A valine near the C terminus of the target, a MoaD family protein from the TACK group, stood out in this site. It lay in a loop between a pair of prolines and the closing Ala-Gly-Gly, and both contacting helices of the starting minibinder, an 89-residue chain, gathered around it. All structures and effects described here came from computational models, and none was checked by experiment.

Target sequence: MRVKVKTFATLRDITGGIIHDIEVRDGSKLRDVLEEVFNLYPDLRDEVLDDEGSLKSGYRLLVNGREATHIGGFDLEVKDGDVIALFPPVAGG

Starting binder: SIEVMRGFMAEFVRRVRAIPMAQVKAGLLTDEQINELFVFAYRLSKKLNSIFRSYLDNGLPLDREVYDKHSSKLIKELNEKIEELKAQN

Backbone model:
């Protein structure tokens, strides 16, 4: 199945573009999608995840416009055509 | 003090993050417009940080009234930017 991963602002600078099409197996979780993206762009992993593998404070992760933390977090099962969006903090420090 | 400044900046960042995120969820702006909006919001946070740094460097008090004055002006600019982007559609 195929999903879209969007990266904005400083994250766009790391990935080179807003929209990335990601192929994953049927039944994959949000963490599996993110792992594919992090394999493509290793600097993105270090930017958005802490040393424990959790999303750093101030970053937002949406699936089809809904906060991932409200609908299963990294364990959320993704579906074909899902749109995942990753946003950085608005503060530089 | 630097701790007071840090607290006010955290408050401002929460406010200005919520506003662009509401636009994301409304779905009325294009991806490029959303990107521009986040870049703009980041610049507002840097501007406020610079203003507060100037207060500290000049020995001026940072209090609720100073925060409310400057933050309100910048939030108005953010809302005007949103309306500008919507008008392009």
């Amino acid at each position: 199945m195929r999903v879209k991963v969007k990266t904005f602002a400083t994250l766009r600078d790391i990935t080179g573009g807003i929209i990335h099409d990601i192929e994953v197996r049927d039944g994959s979780k949000l963490r599996d999608v993110l792992e594919e993206v992090f394999n493509l762009y290793p600097d993105l992993r270090d930017e958005v995840l802490d040393d424990e593998g959790s999303l750093k404070s101030g970053y937002r992760l949406l699936v089809n416009g809904r906060e991932a933390t409200h609908i299963g977090g990294f364990d959320l099962e993704v579906k074909d055509g899902d749109v995942i969006a990753l946003f950085p903090p608005v503060a530089g420090g | 003090s630097i701790e007071v400044m840090r607290g006010f900046m955290a408050e401002f960042v929460r406010r200005v993050r919520a506003i662009p995120m509401a636009q994301v969820k409304a779905g009325l702006l294009t991806d490029e417009q959303i990107n521009e909006l986040f870049v703009f919001a980041y610049r507002l946070s840097k501007k406020l940080n610079s203003i507060f740094r100037s207060y500290l460097d000049n020995g001026l008090p940072l209090d609720r009234e100073v925060y409310d004055k400057h933050s309100s002006k910048l939030i108005k600019e953010l809302n005007e930017k949103i309306e500008e982007l919507k008008a392009q559609n």

That valine was the target's V90. The binder's V16, F38, A41 and Y42 surrounded it, and S45 hydrogen-bonded to its backbone. Nearby, the target's strands offered a hydrophobic surface of F8, L62 and F87, covered by the binder's M21, V24, I34 and F38. Charged target residues bordered this surface, with K6 and R12 facing binder helix 2, and R60 and E67 facing helix 1. Each variant was made from the best design so far, called the template, and compared with it. All replacements were in the binder.

With R17M, in helix 1, predicted affinity rose. The arginine had rested against the target's R60, bringing like charges together. Methionine kept that contact without the charge and also reached the target's P89 and V90, so the gain probably reflected both relief of repulsion and better nonpolar packing. This variant became the template.

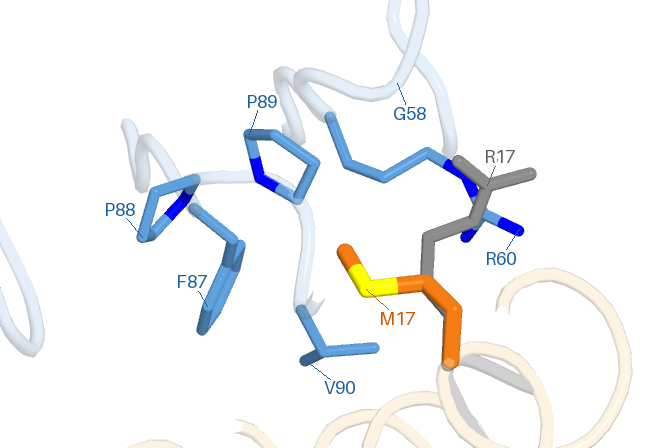
R17M near the target's R60, P89 and V90, with the old side chain in gray, the new one in orange and target residues in blue. These views use one predicted model apiece and draw its polar contacts as dashes; only those that persist from model to model count as bonds in the text.

A26E, also in helix 1, was predicted to be strongly deleterious. Neither alanine nor glutamate made a lasting contact with the target, so direct interactions did not explain the result. Elsewhere, the binder's M17 lost the target's P89, and K25 lost its salt bridge to the target's E67, which may indicate a shift of the helix. The template was retained.

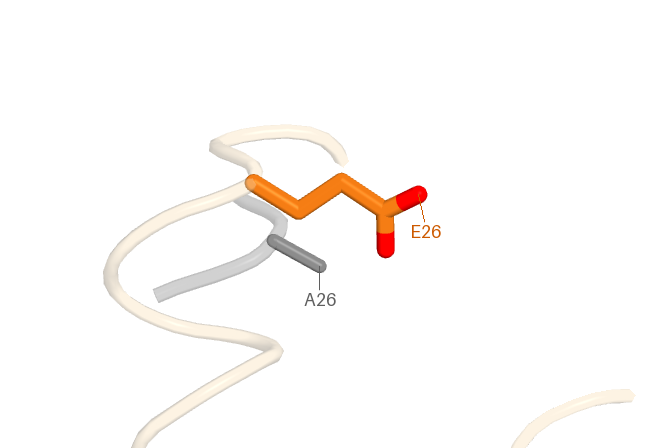
A26E, with no target residue near enough to be drawn.

N35D, in helix 2, outperformed the template in silico. Asparagine had hydrogen-bonded to the backbone of the target's A9 and leaned against I18. Aspartate, almost identical in shape, preserved both interactions and formed a salt bridge with the target's R12, while the binder's E32 gave up its own bridge to that arginine. Position 35 was apparently the better place for the countercharge, and D35 was carried forward.

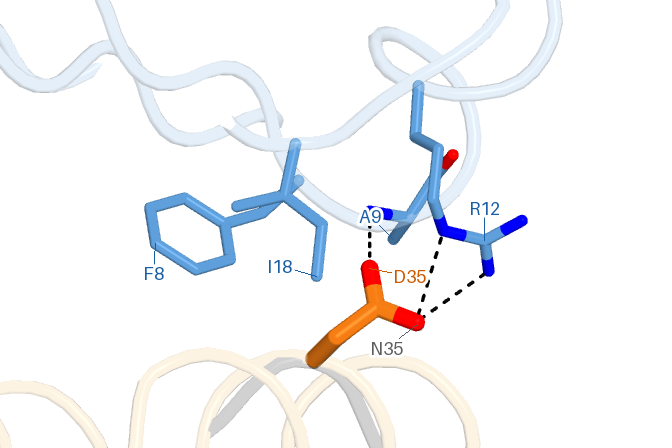
N35D among the target's F8, A9, R12 and I18.

The K25R/D35Y variant was predicted to bind far worse and was discarded. It could not be placed reliably on the target, leaving only the old contacts to reason from. Arginine retained the charge with which K25 had paired with the target's E67, whereas tyrosine put a bulky, neutral ring where D35 had engaged the target's A9 and R12. The latter looked more disruptive, but the pair did not separate their effects.

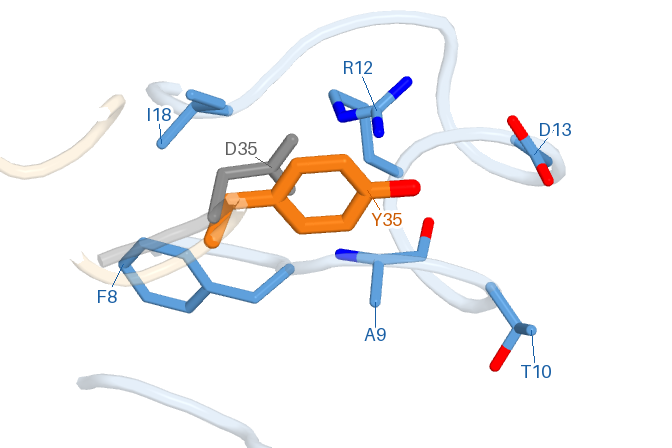
D35Y near the target's A9, R12 and I18, with the variant laid onto the template's pose.

D35V/F38Q lowered predicted affinity sharply, and its binding mode was likewise uncertain. Valine had no polar side-chain atoms to offer the target's A9 backbone or R12. Glutamine substituted an amide for the ring that had covered the target's F87 and V90. Either mismatch could have been costly, and neither replacement was kept.

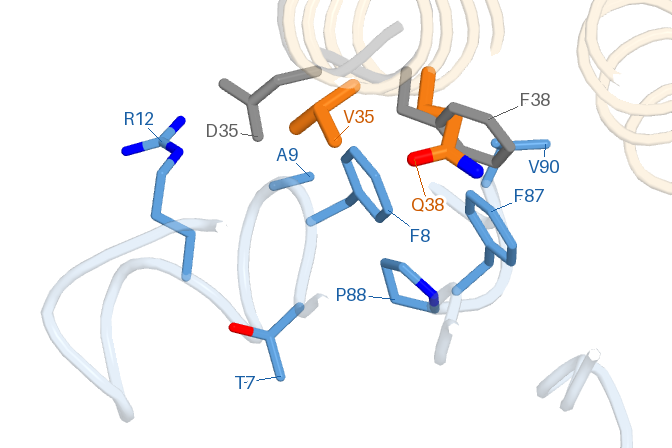
D35V/F38Q near the target's A9, R12, F87 and V90, with the variant superimposed on the template's pose.

A41M, in helix 2, underperformed in silico. Methionine touched the target's V90, as alanine had, but found no further partner. Meanwhile, the binder's M17, Y42 and N49 lost their contacts with the target's P89, V90 and G93, respectively. The longer side chain may have crowded the target's tail away from its other partners. Alanine stayed.

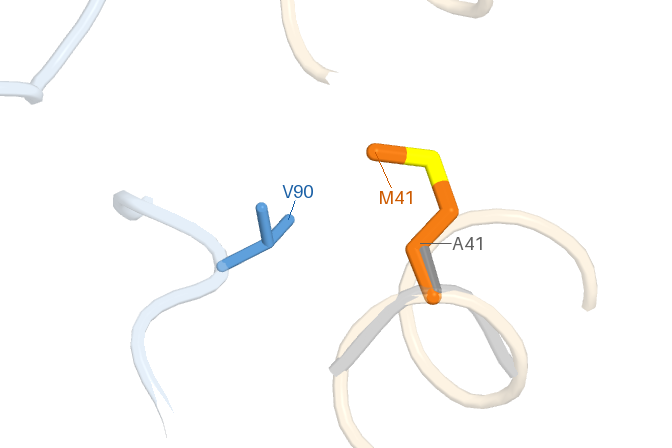
A41M beside the target's V90.

D35V on its own was predicted to be severely deleterious, and no dependable complex emerged. This replacement was therefore enough for a large loss even with the binder's F38 intact. Asparagine and aspartate could both hydrogen-bond to the backbone of the target's A9, and aspartate also paired with R12. Valine could do neither, the likeliest reason for the outcome. The template kept D35.

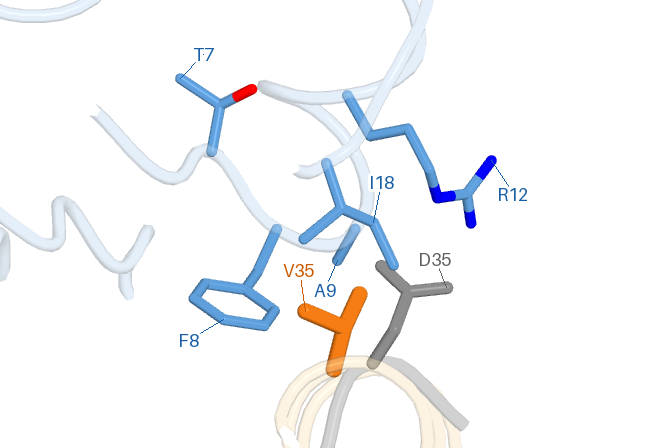
D35V near the target's F8, A9, R12 and I18, with the variant overlaid on the template's pose.

For D31F/N49L, at opposite ends of the contact surface of helix 2, predicted affinity fell steeply. D31 had formed a salt bridge with the target's K6 and touched I18, while N49 had met the terminal G93. Both became hydrophobic, and phenylalanine could not supply the charge for the bridge. With the variant's placement unresolved, the loss could not be assigned to either change, and both were dropped.

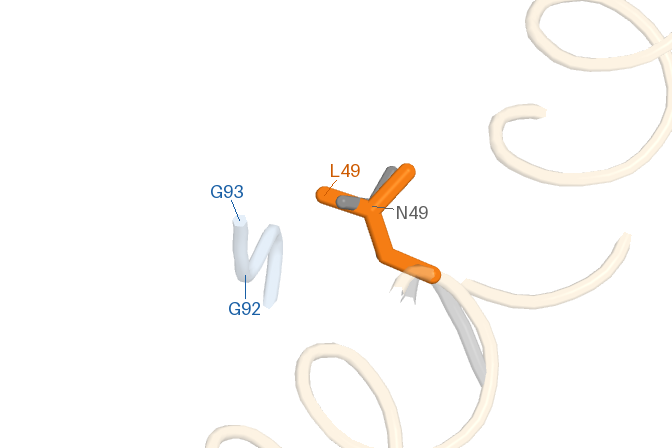
N49L near the target's G92 and G93, with the variant laid onto the template's pose.

The D31E variant was predicted to bind much worse and was set aside. Glutamate kept the negative charge that had paired with the target's K6 and added only a methylene group, yet the model found no convincing arrangement of the complex. Charge alone was evidently insufficient. The shorter reach of aspartate may have suited the space by the target's K6 and I18, although there were no new contacts to confirm this.

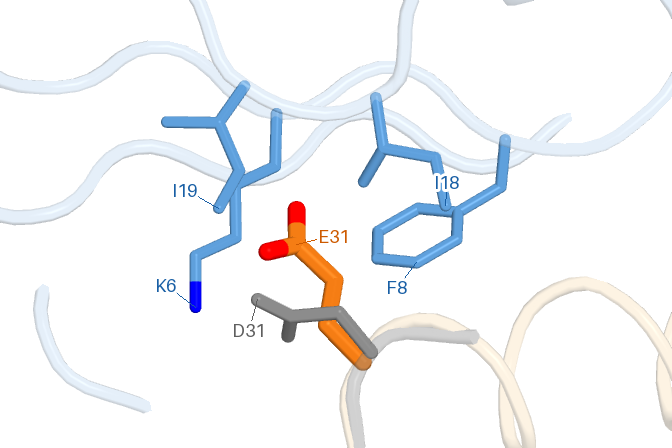
D31E near the target's K6, F8, I18 and I19, with the variant superimposed on the template's pose.

V16Q/Y42I was predicted to be beneficial. In helix 1, glutamine maintained the contact that valine had made with the target's V90. In helix 2, tyrosine had extended along the target's V90, A91 and G92, whereas isoleucine touched only V90. The binder's D31 also lost contact with the target's I18. A compact aliphatic side chain at 42 might have fitted the tail better, but the contacts offered no clear explanation, and neither replacement was tried alone. Both entered the template.

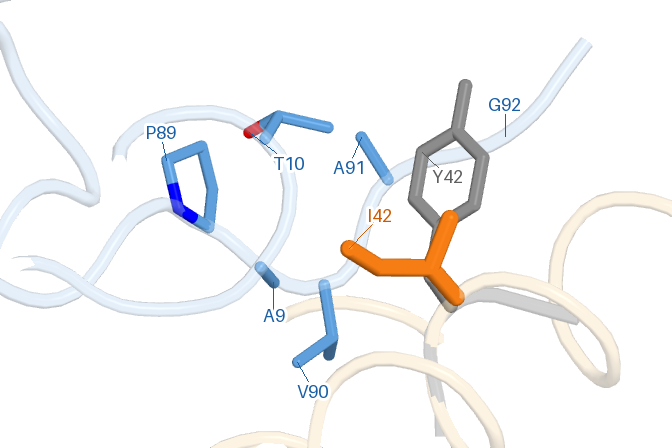
Y42I beside the target's P89, V90, A91 and G92.

Predicted affinity fell with S45M, in helix 2. Serine had hydrogen-bonded to the backbone of the target's V90 and touched A91. Methionine lay against both residues but lost the hydrogen bond, and the binder's V13 and N49 parted from the target's V90 and G93, respectively. A small hydroxyl group seemed to hold this loop better than added hydrophobic bulk did, so serine was retained.

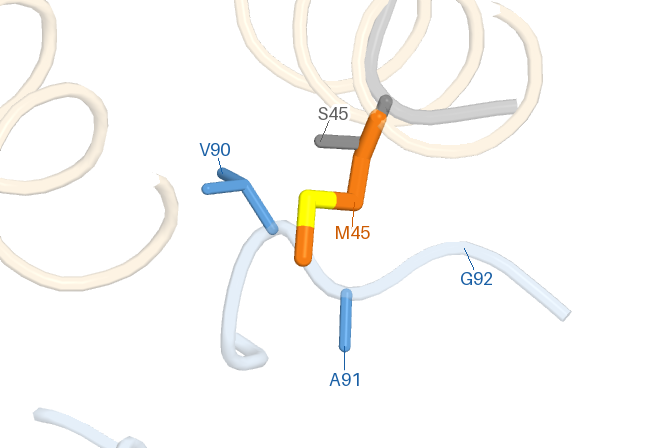
S45M next to the target's V90, A91 and G92.

S72D was predicted to be neutral. The position lay in helix 3, and neither side chain engaged the target consistently, so the added charge had no evident partner there. The template did not change.

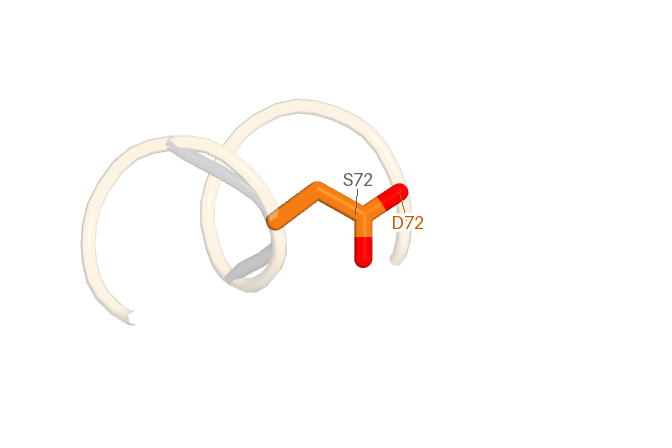
S72D, with no target residue within drawing distance.

N49L alone left predicted affinity about where it was, and it was not adopted. Asparagine had rested against the target's G93, while leucine only grazed G92 and G93, which had no side chains for it to bury. This tolerance pointed to D31F as the likely cause of the loss with D31F/N49L, although the template had changed in between.

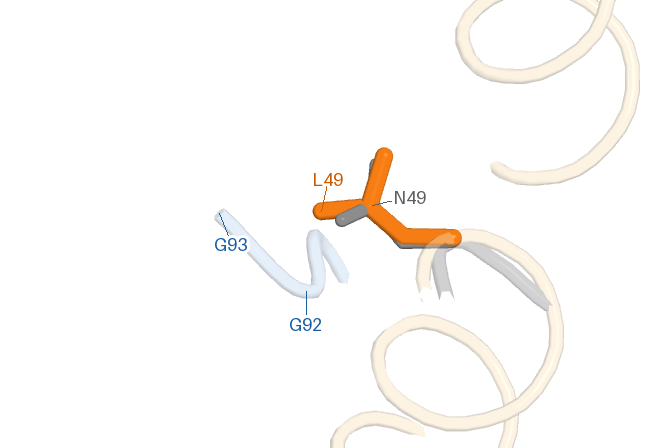
N49L beside the target's G92 and G93.

The M21Y/D35Y variant underperformed by a wide margin in silico and had no well-defined position on the target. In helix 1, the flexible M21 had fitted against the target's R60, L62 and F87, where a rigid ring might have been hard to accommodate. However, the variant also removed D35, whose replacement by valine had been very costly by itself, so it revealed little about position 21. It was not carried forward.

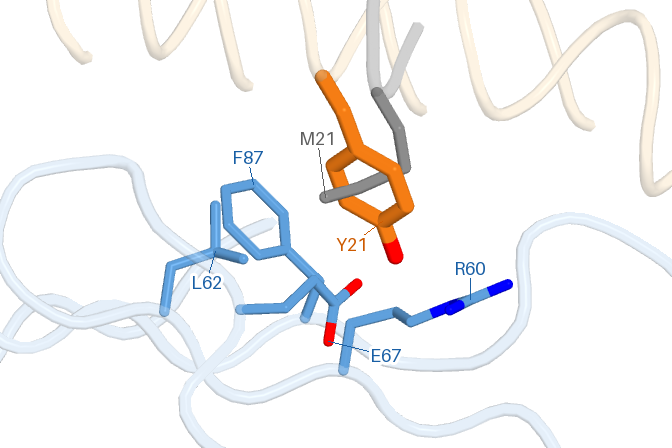
M21Y near the target's R60, L62, E67 and F87, with the variant overlaid on the template's pose.

M21Q/V39I brought a large drop in predicted affinity, again without a trustworthy model of the complex. Glutamine was similar to methionine in length but too polar to be an obvious match for the target's L62 and F87. Isoleucine added bulk where V39, in helix 2, had already touched the target's A9. Poorer hydrophobic contact, crowding or both could have contributed, and the template stood.

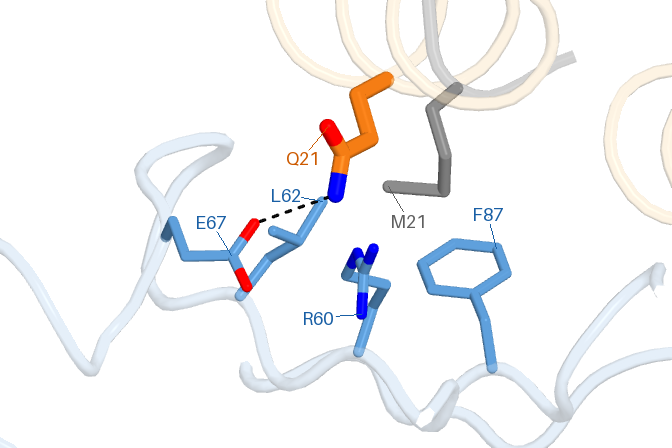
M21Q near the target's R60, L62, E67 and F87, with the variant laid onto the template's pose.

D31L/F38V was predicted to bind far worse and was rejected. Leucine touched the target's K6, I18 and I19 but could not form the salt bridge. At 38, valine kept the target's F87 and picked up A9 and P88, but lost V90. Helix 1 appeared to resettle, as M17 exchanged the target's P89 for F87 and K25 separated from the target's E67. The new contacts evidently did not compensate, though the share of each replacement remained unknown.

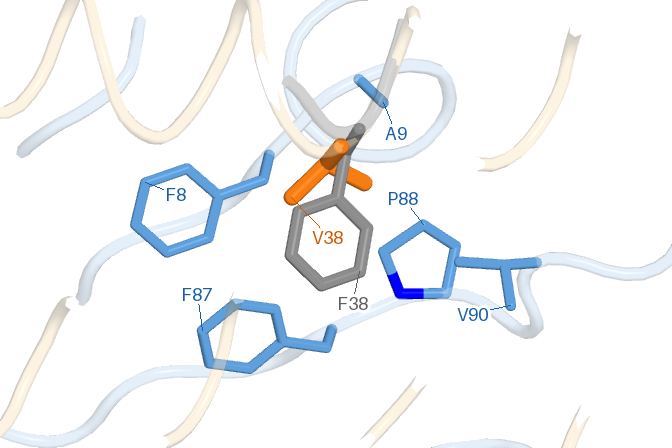
F38V among the target's F8, A9, F87, P88 and V90.

K25Q made little difference to predicted affinity, and lysine remained in the template. It had formed a salt bridge with the target's E67 while sitting near the like-charged R60. Glutamine gave up both interactions and only brushed the target's L62 and G65, so the lost attraction and lost repulsion may have roughly cancelled. This also suggested that separation of K25 from E67 was not the main problem in earlier variants.

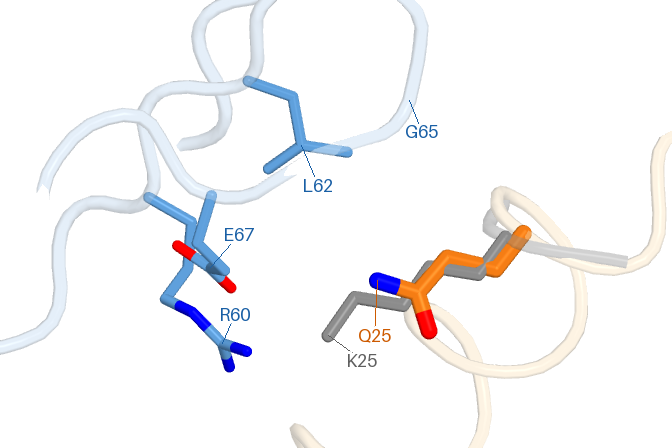
K25Q near the target's R60, L62, G65 and E67.

I34E, in helix 2, was predicted to be highly deleterious. Glutamate still touched the target's F8, as isoleucine had, and gained a salt bridge with K6. However, the binder's D31 lost its packing against that lysine, K25 left the target's E67, and M17 and F38 acquired contacts with the target's F87 and P88, respectively. Placing a carboxylate against an aromatic ring, close to the acidic D31, probably cost more than the bridge returned. Isoleucine was kept.

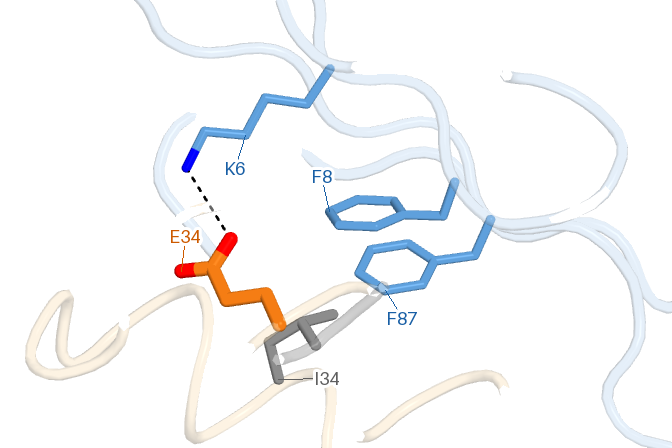
I34E near the target's K6, F8 and F87.

The best design overall was V16Q/R17M/N35D/Y42I. It far outperformed the starting binder in silico, and its interface was predicted with confidence.

Final binder: SIEVMRGFMAEFVRRQMAIPMAQVKAGLLTDEQIDELFVFAIRLSKKLNSIFRSYLDNGLPLDREVYDKHSSKLIKELNEKIEELKAQN

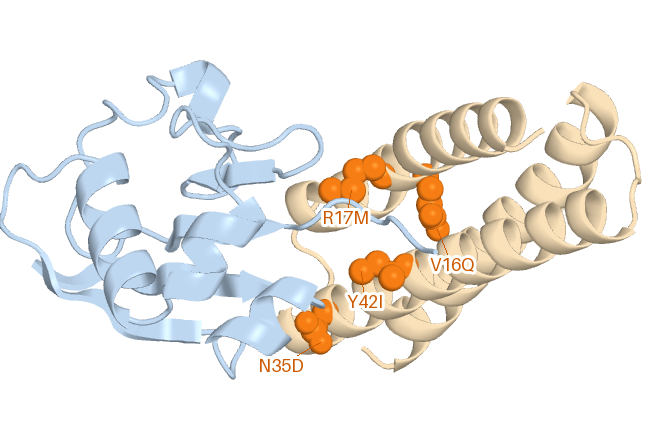
The final complex, with the target in pale blue, the binder in pale orange and side chains that differ from the start as orange spheres.

For this target, the predictions favored a hydrophobic center with precisely placed polar groups around it. Binder position 17 did better with methionine than with a positive charge near the target's R60. M21, V24, I34 and F38 covered the target's F8, L62 and F87, although only I34 among them was tested alone. Around the target's V90, the models preferred a small alanine at 41 and a hydrogen-bonding serine at 45, with Q16 and I42 supported as a pair. On the basic edge they favored aspartate at 31, facing the target's K6, and at 35, serving both the target's A9 backbone and R12.

Binder positions 25, 49 and 72 tolerated the single replacements tried there. The predictions argued against extra bulk at 41 or 45, a negative charge at 34, and any of the tested departures from aspartate at 31 or 35, even to glutamate at 31. They also disfavored glutamate at 26, despite its lack of steady contact with the target.